# Side chain by side chain: a minibinder for a DSBA-like thioredoxin domain-containing protein

The target was a DSBA-like thioredoxin domain-containing protein: MKLIFVGDPMCSWCYGFHKEMTTLVEAMPDLEVQVVLGGLAAGSTQLLDDAGKQFRLTHWARVEQLSGAQFNREALLARTNFVYDTEPVCRAVATARLIKPAANLLTVFGAFQRAFYVDGLDTTDGEVLAGIGASALKAQGFDVDAEAFLAVWSSDEAIKAARADFALTRRLGVSGFPSLFVEQNGKIGQLSSGYATAASVQQTLMRLAA

The starting minibinder was: SNVTKNELIKIIQYVIRMAERKLRKARRFGHKRLARQYEQLIKDLKALLAKTQAGKEKEVEKFYQQFLAIIAKYSDIL

The predicted pose of the binder on its target:
Amino acid sequence: MKLIFVGDPMCSWCYGFHKEMTTLVEAMPDLEVQVVLGGLAAGSTQLLDDAGKQFRLTHWARVEQLSGAQFNREALLARTNFVYDTEPVCRAVATARLIKPAANLLTVFGAFQRAFYVDGLDTTDGEVLAGIGASALKAQGFDVDAEAFLAVWSSDEAIKAARADFALTRRLGVSGFPSLFVEQNGKIGQLSSGYATAASVQQTLMRLAA
Amino acid sequence: SNVTKNELIKIIQYVIRMAERKLRKARRFGHKRLARQYEQLIKDLKALLAKTQAGKEKEVEKFYQQFLAIIAKYSDIL
């Protein structure tokens, strides 16, 4: 039995959901988790103007109300000439997977979320992403520096890996983010779309394992 | 809220443009369920936009609450 998490590090509901995923994995330490990058706004060219910032702040307020997650609103408001393109950060997660397949990829995913939502870093910038990704892998005991991470992130291999995750997201029929699926006995079933509690997901997984 | 009529109009228009781009992407890749969600979101936002454009400044708080309800309903695709 394998849990499939489809998300995007710059999706605010995925960020609000991170605590529930951590709680679930801690409660079920033998659960295999596959992270699939959804590319919520991958390839966007839409400038984040004042209206876009106000929309994002409105959306973040609801996520905060439900999840308790912290948001760096000042960093969002201070951005200029910023295009909300999620491909670079999705590719950074795929890069971590390529460099160290044994890494806890959900933890790496969380590091990119905190970088954007808490630290106010530009997670569309390759050098910023490489610093975060290398640090996240080092925290897990892997010897990876930012220069090596950036080289893989810049490669055709990483670009193709992110695109493969986007294609898988489409094949799964994802209708919202985050999404959870379970793979069991060669079959894939959807567990949730959008926010779900760790307790409700755990209860469903326990029934399926029985 | 501190949102003016003109600001709310610009916010609704921003989300409509974002949703229209996502709808085109969903259609291009054959995501039928997702495309239907964006179609309905755009329909709801366009109806609200028309009400807001025709409304008075004193009515803006009411329209803003309707906007929040629409965003909550479609939150997992935004």

Every structure and ranking here came from computation, not from experiment.

## Helices 3 and 1 and the C-terminal loop

The first variant carried Y64H in the binder's helix 3, where the tyrosine hydrogen-bonded to target T58. It ranked far lower than the starting design. H64 kept no consistent contact with the target, probably because histidine was too short to reach T58.

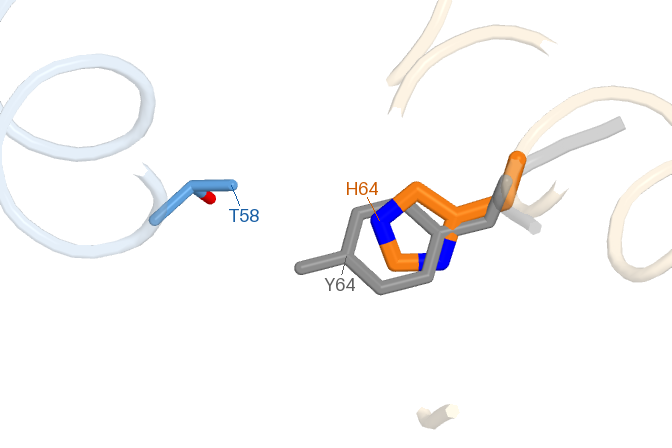
Y64H beside target T58, with the old side chain in gray, the new one in orange and the target in blue. These views use one predicted model apiece and draw its polar contacts as dashes; the description keeps to bonds found in a majority of the models.

Next came M18Q with D76G. In helix 1, M18 rested against target F55, while D76 in the C-terminal loop lay against target G176 and shared a backbone hydrogen bond with F177. The pair ranked far lower. The binder could not be placed reliably, leaving each mutation's share unknown.

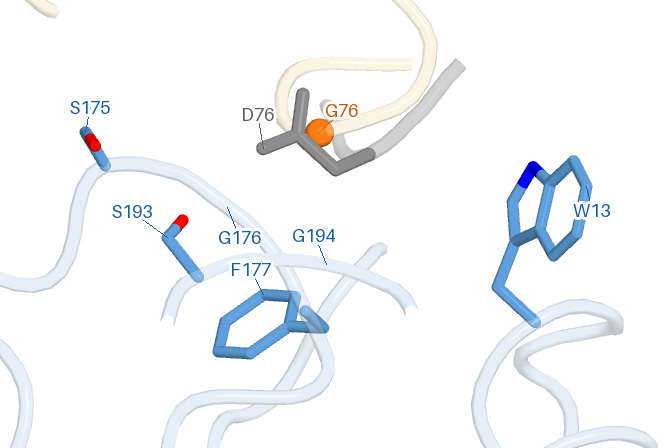
D76G near target W13, S175, G176 and F177.

Y14F removed the hydroxyl from a helix 1 tyrosine that sat against target Q46, D49, A51 and G52. This variant also ranked far lower. No dependable binding arrangement emerged, but the result suggested that this partly polar site needed the hydroxyl as well as the ring.

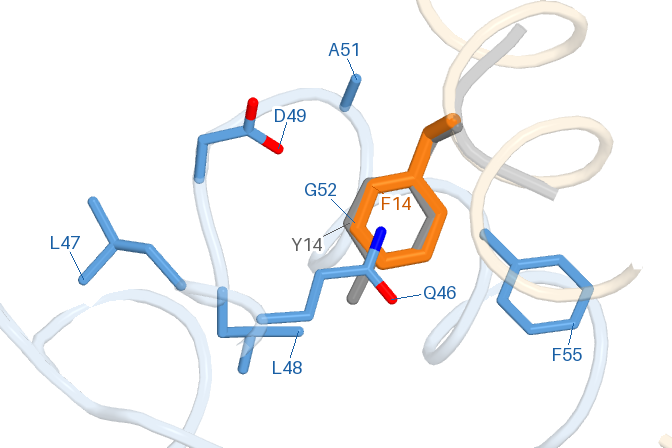
Y14F among target Q46, D49, A51, G52 and F55.

D76N neutralized the loop residue that met target G176 and F177. The ranking stayed about the same. N76 lost the G176 contact but kept the backbone bond to F177, so the charge seemed dispensable. The starting design remained the parent sequence.

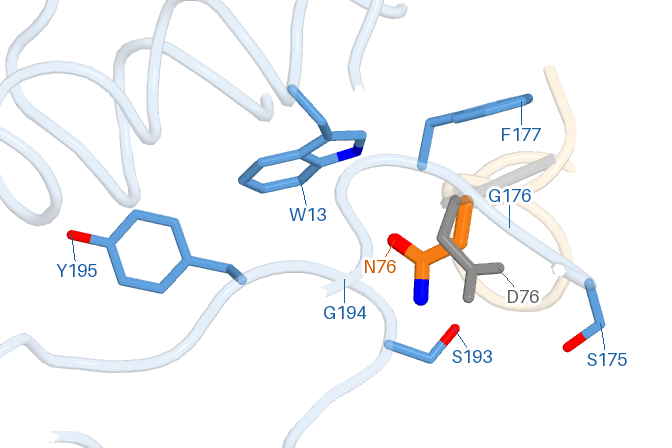
D76N with target G176, F177 and their surroundings.

## Helix 2 and the patch around target F55

In helix 2, Q37R replaced a glutamine that only grazed target S175. It ranked higher and became the parent sequence. R37 settled against S175 and hydrogen-bonded to its backbone, probably because arginine's extra length brought a donor within reach.

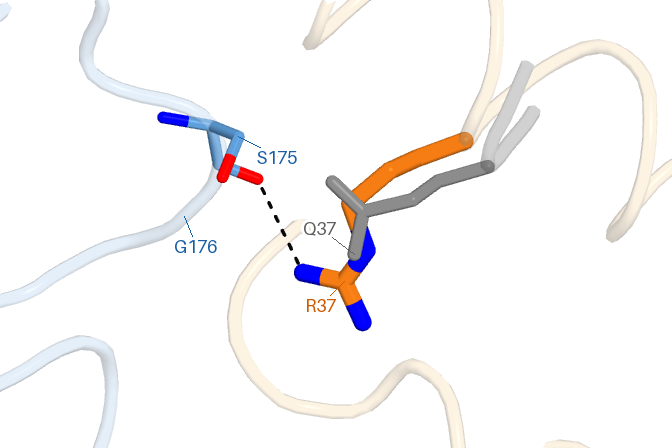
Q37R next to target S175 and G176.

M18Q was then tested alone, changing the methionine that leaned on target F55. The variant ranked far lower. Q18 left F55 and merely brushed target Q46. Binder H31 and L78 lost hydrogen bonds to target V174 and R56, respectively, although binder F29 gained one to target R170. A polar amide was probably a poor substitute for methionine against an aromatic ring.

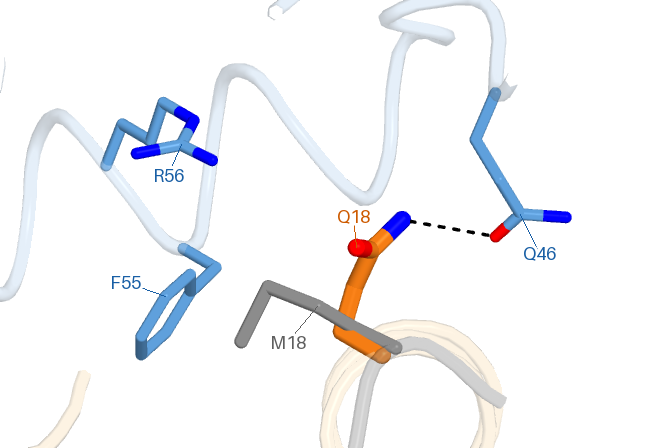
M18Q near target Q46, F55 and R56.

## The C-terminal loop and helices 1 and 2

S75G removed a loop side chain that touched and hydrogen-bonded to target W13. Ranking higher, this variant became the new parent sequence. G75 retained a backbone hydrogen bond to target H59, but the W13 interactions went, as did binder R33's packing against target S175. Those losses did not explain the gain.

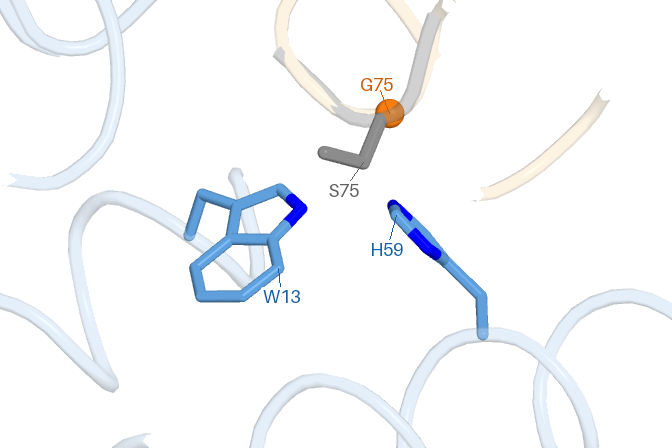
S75G with target W13 and H59.

Y14A and F29I changed two helix 1 aromatics together. Y14 contacted target Q46, D49, A51, G52 and F55, and F29 lay against target R170. The combination ranked far lower, with no trustworthy model of the complex. Losing the tyrosine was a plausible cause, given Y14F, but F29I may have contributed.

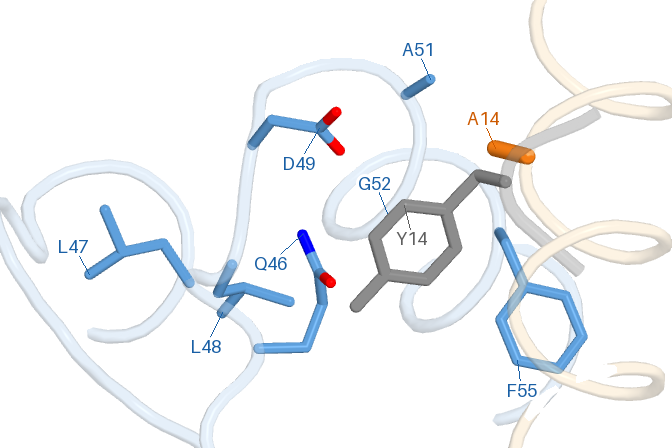
Y14A facing target Q46, D49, A51, G52 and F55.

Back in the loop, I77Q replaced an isoleucine in light contact with target L40, S175 and G176. It ranked lower. Q77 skimmed the same residues, but binder R37 lost its hold on S175. That loss may have outweighed new contacts from binder K22 to target L40 and from binder F67 to target F55.

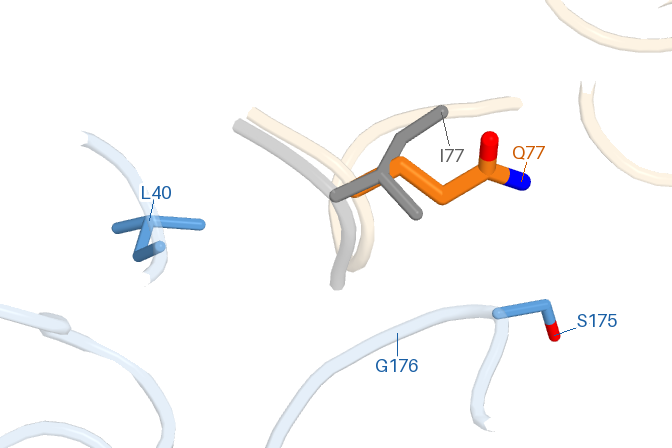
I77Q beside target L40, S175 and G176.

R33Q swapped a helix 2 arginine at the fringe of target G173 and S175. The rank was essentially unchanged, and the mutation was not carried forward. Q33 fitted more closely against both residues, apparently to little benefit.

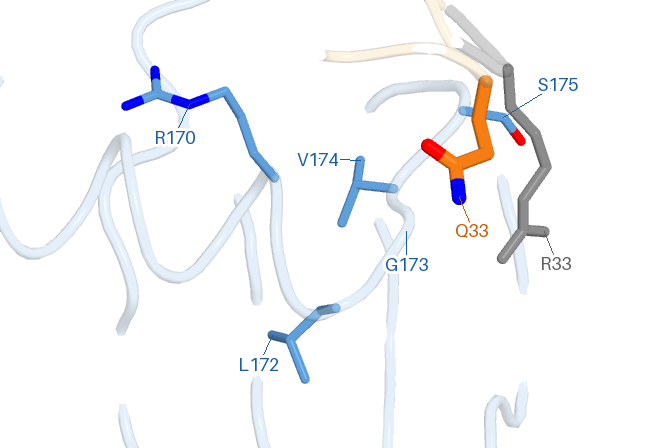
R33Q alongside target G173, V174 and S175.

## Helices 1 and 3

Y14T put a small, branched residue in place of the tyrosine spanning target Q46, D49, A51, G52 and F55. The result ranked far lower than the parent sequence. T14 held on to A51 alone, suggesting that a hydroxyl was of little use without the ring's reach and surface.

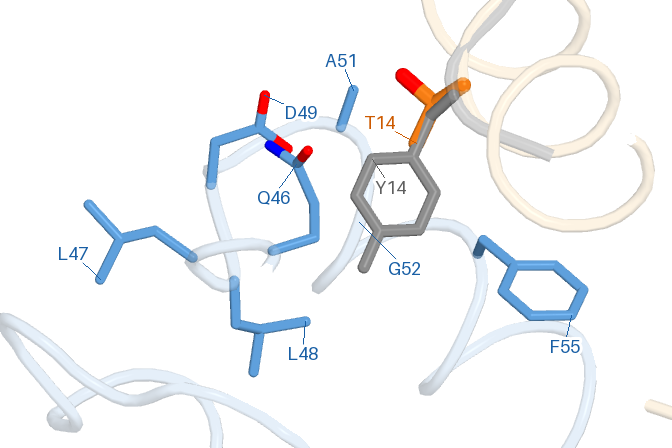
Y14T with target A51 and nearby Q46, D49, G52 and F55.

I11T arrived together with L68H. In helix 1, I11 nestled against target A51, Q54 and F55, while L68 in helix 3 just reached target T58. This variant ranked lower. T11 kept Q54 and F55 but lost A51, H68 pressed against T58, and binder A72 gained contact with target R62. The reduced hydrophobic surface at position 11 may have been the cost, though neither mutation was tested alone.

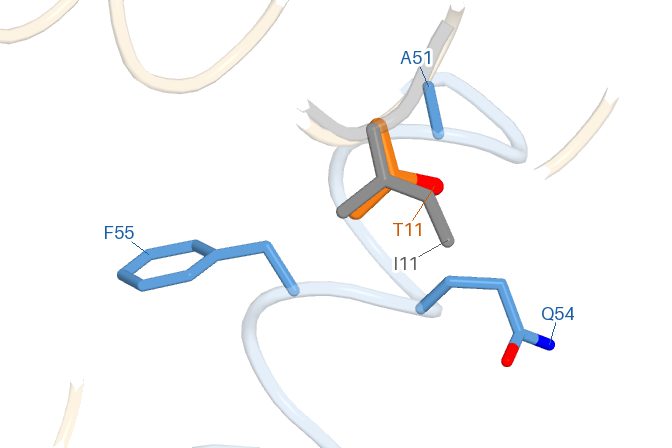
I11T next to target A51, Q54 and F55.

Another pair, K22R and L68E, changed a helix 1 lysine that brushed target L40 and A41 and the leucine near target T58. It ranked higher, and both mutations entered the parent sequence. R22 lay against L40, despite approaching the like charge of target R56, while E68 still only grazed T58. Binder H31, A72 and L78 gained contacts with target T169, R62 and H59, respectively. A closer overall fit may have helped, but the credit could not be divided.

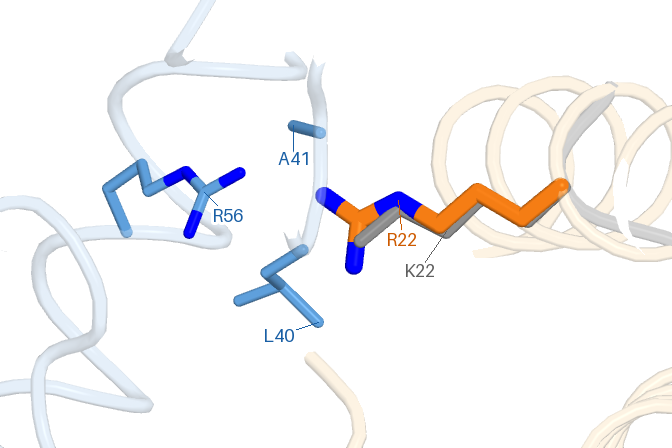
K22R near target L40, A41 and R56.

R17S shortened a helix 1 residue that made glancing contact with target Q46. The variant ranked about level with the parent sequence and was not kept. S17 hydrogen-bonded to Q46, and binder R21 to target T45, while binder H31 lost contact with target T169. These changes may have offset one another.

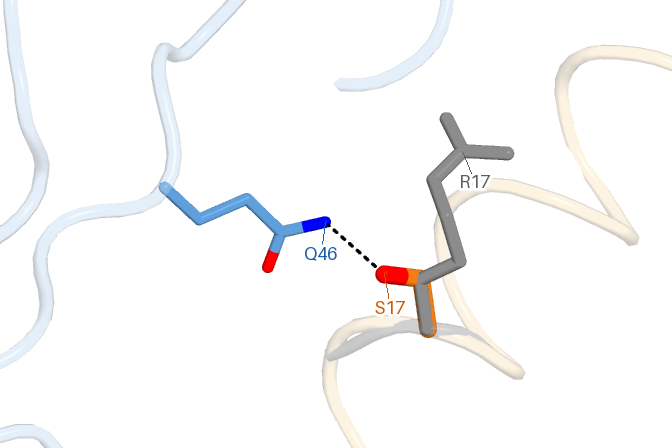
R17S beside target Q46.

## The loops and their neighboring helices

G75S restored serine where glycine lay loosely beside target W13 and H59. The ranking hardly moved, so glycine stayed. S75 hydrogen-bonded to H59 through both backbone and side chain, while binder H31 and L78 lost their packing against target T169 and H59. Glycine's earlier advantage may therefore have depended on the surrounding sequence.

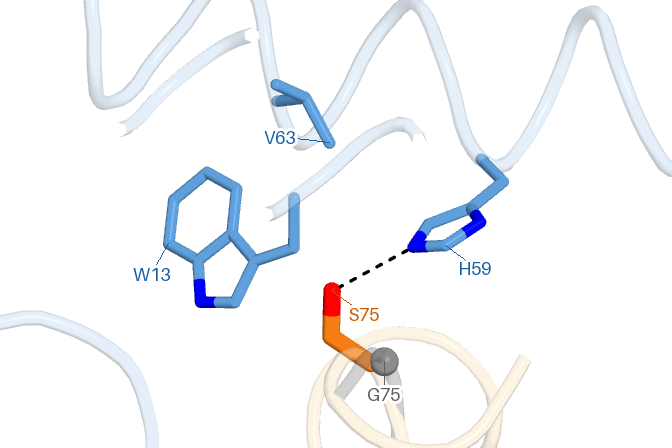
G75S among target W13, H59 and V63.

R33K preserved the charge of an arginine that now hydrogen-bonded to the backbone of target G173 and rested on S175. It ranked about the same, leaving the parent sequence in place. K33 made only faint contact with either residue, and binder H31 lost target T169. As with R33Q, the arginine's contacts appeared to matter little.

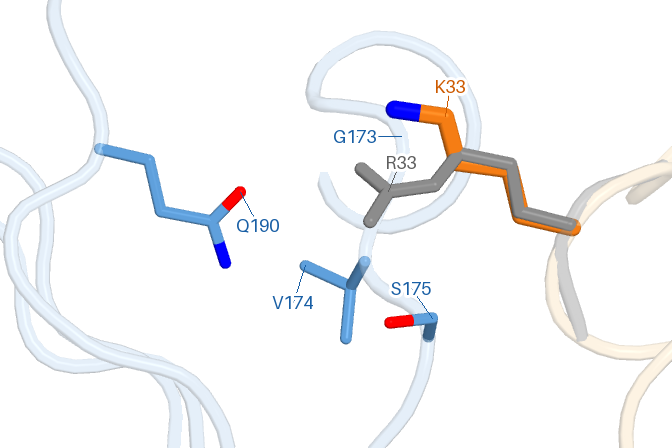
R33K near target G173, V174, S175 and Q190.

Y14N was combined with H31Y. Y14 covered the target patch from Q46 to F55, and H31, in the loop after helix 1, touched target T169 and R170 and hydrogen-bonded to the V174 backbone. Together the mutations ranked lower. N14 kept A51 and hydrogen-bonded to target D49. Y31 kept T169 and R170 but bonded to the backbone of target F166 instead, and binder F29 gained a backbone bond to R170. The new bonds may have softened the loss of the ring at position 14, although the two effects could not be separated.

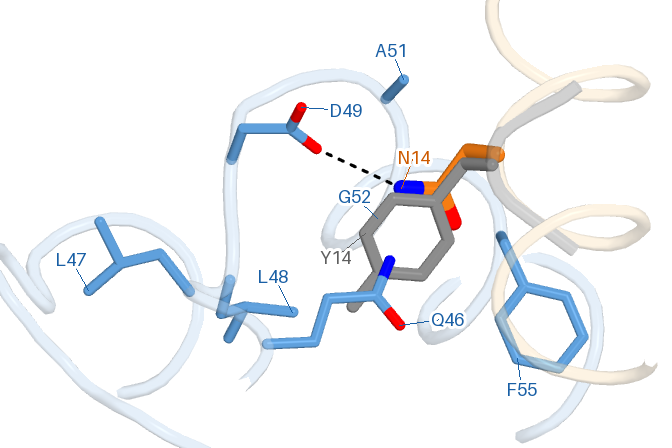
Y14N with target Q46, D49, A51, G52 and F55.

## The whole interface

The best design was the K22R and L68E variant, which also inherited Q37R and S75G. It ranked far higher than the start, and its interface was predicted with confidence.

Its sequence was: SNVTKNELIKIIQYVIRMAERRLRKARRFGHKRLARRYEQLIKDLKALLAKTQAGKEKEVEKFYQQFEAIIAKYGDIL

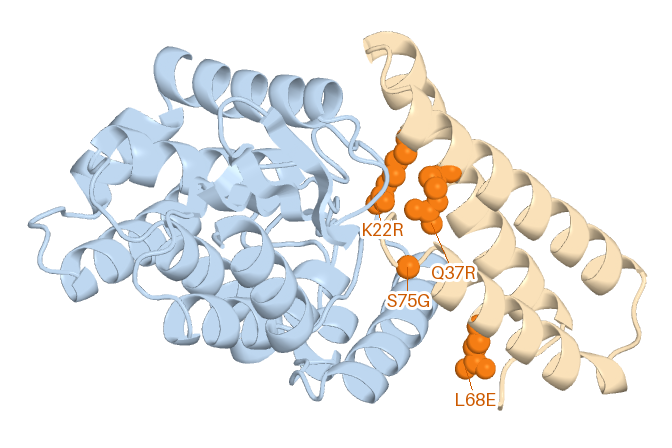
The final complex, with the target in pale blue, the binder in pale orange and side chains that differ from the start as orange spheres.

The predictions favored a hydrophobic face against target F55, built from binder I11, V15, M18, I71 and L78, with tyrosine at position 14 extending it toward target Q46 and D49. They also favored side chains long enough to reach polar partners: binder Y64 for target T58, and binder R37 for the backbone of target S175. Binder R22 and E68 were supported only as a pair.

Other binder positions were more forgiving. Position 33 accepted arginine, glutamine or lysine, position 17 accepted serine, and position 76 kept its backbone bond to target F177 as either aspartate or asparagine. At position 75, glycine ranked above or level with serine.

For predicted binding, the clearest changes to avoid were replacing Y14, even with phenylalanine, shortening Y64 to histidine, and putting polar glutamine in place of M18 or I77.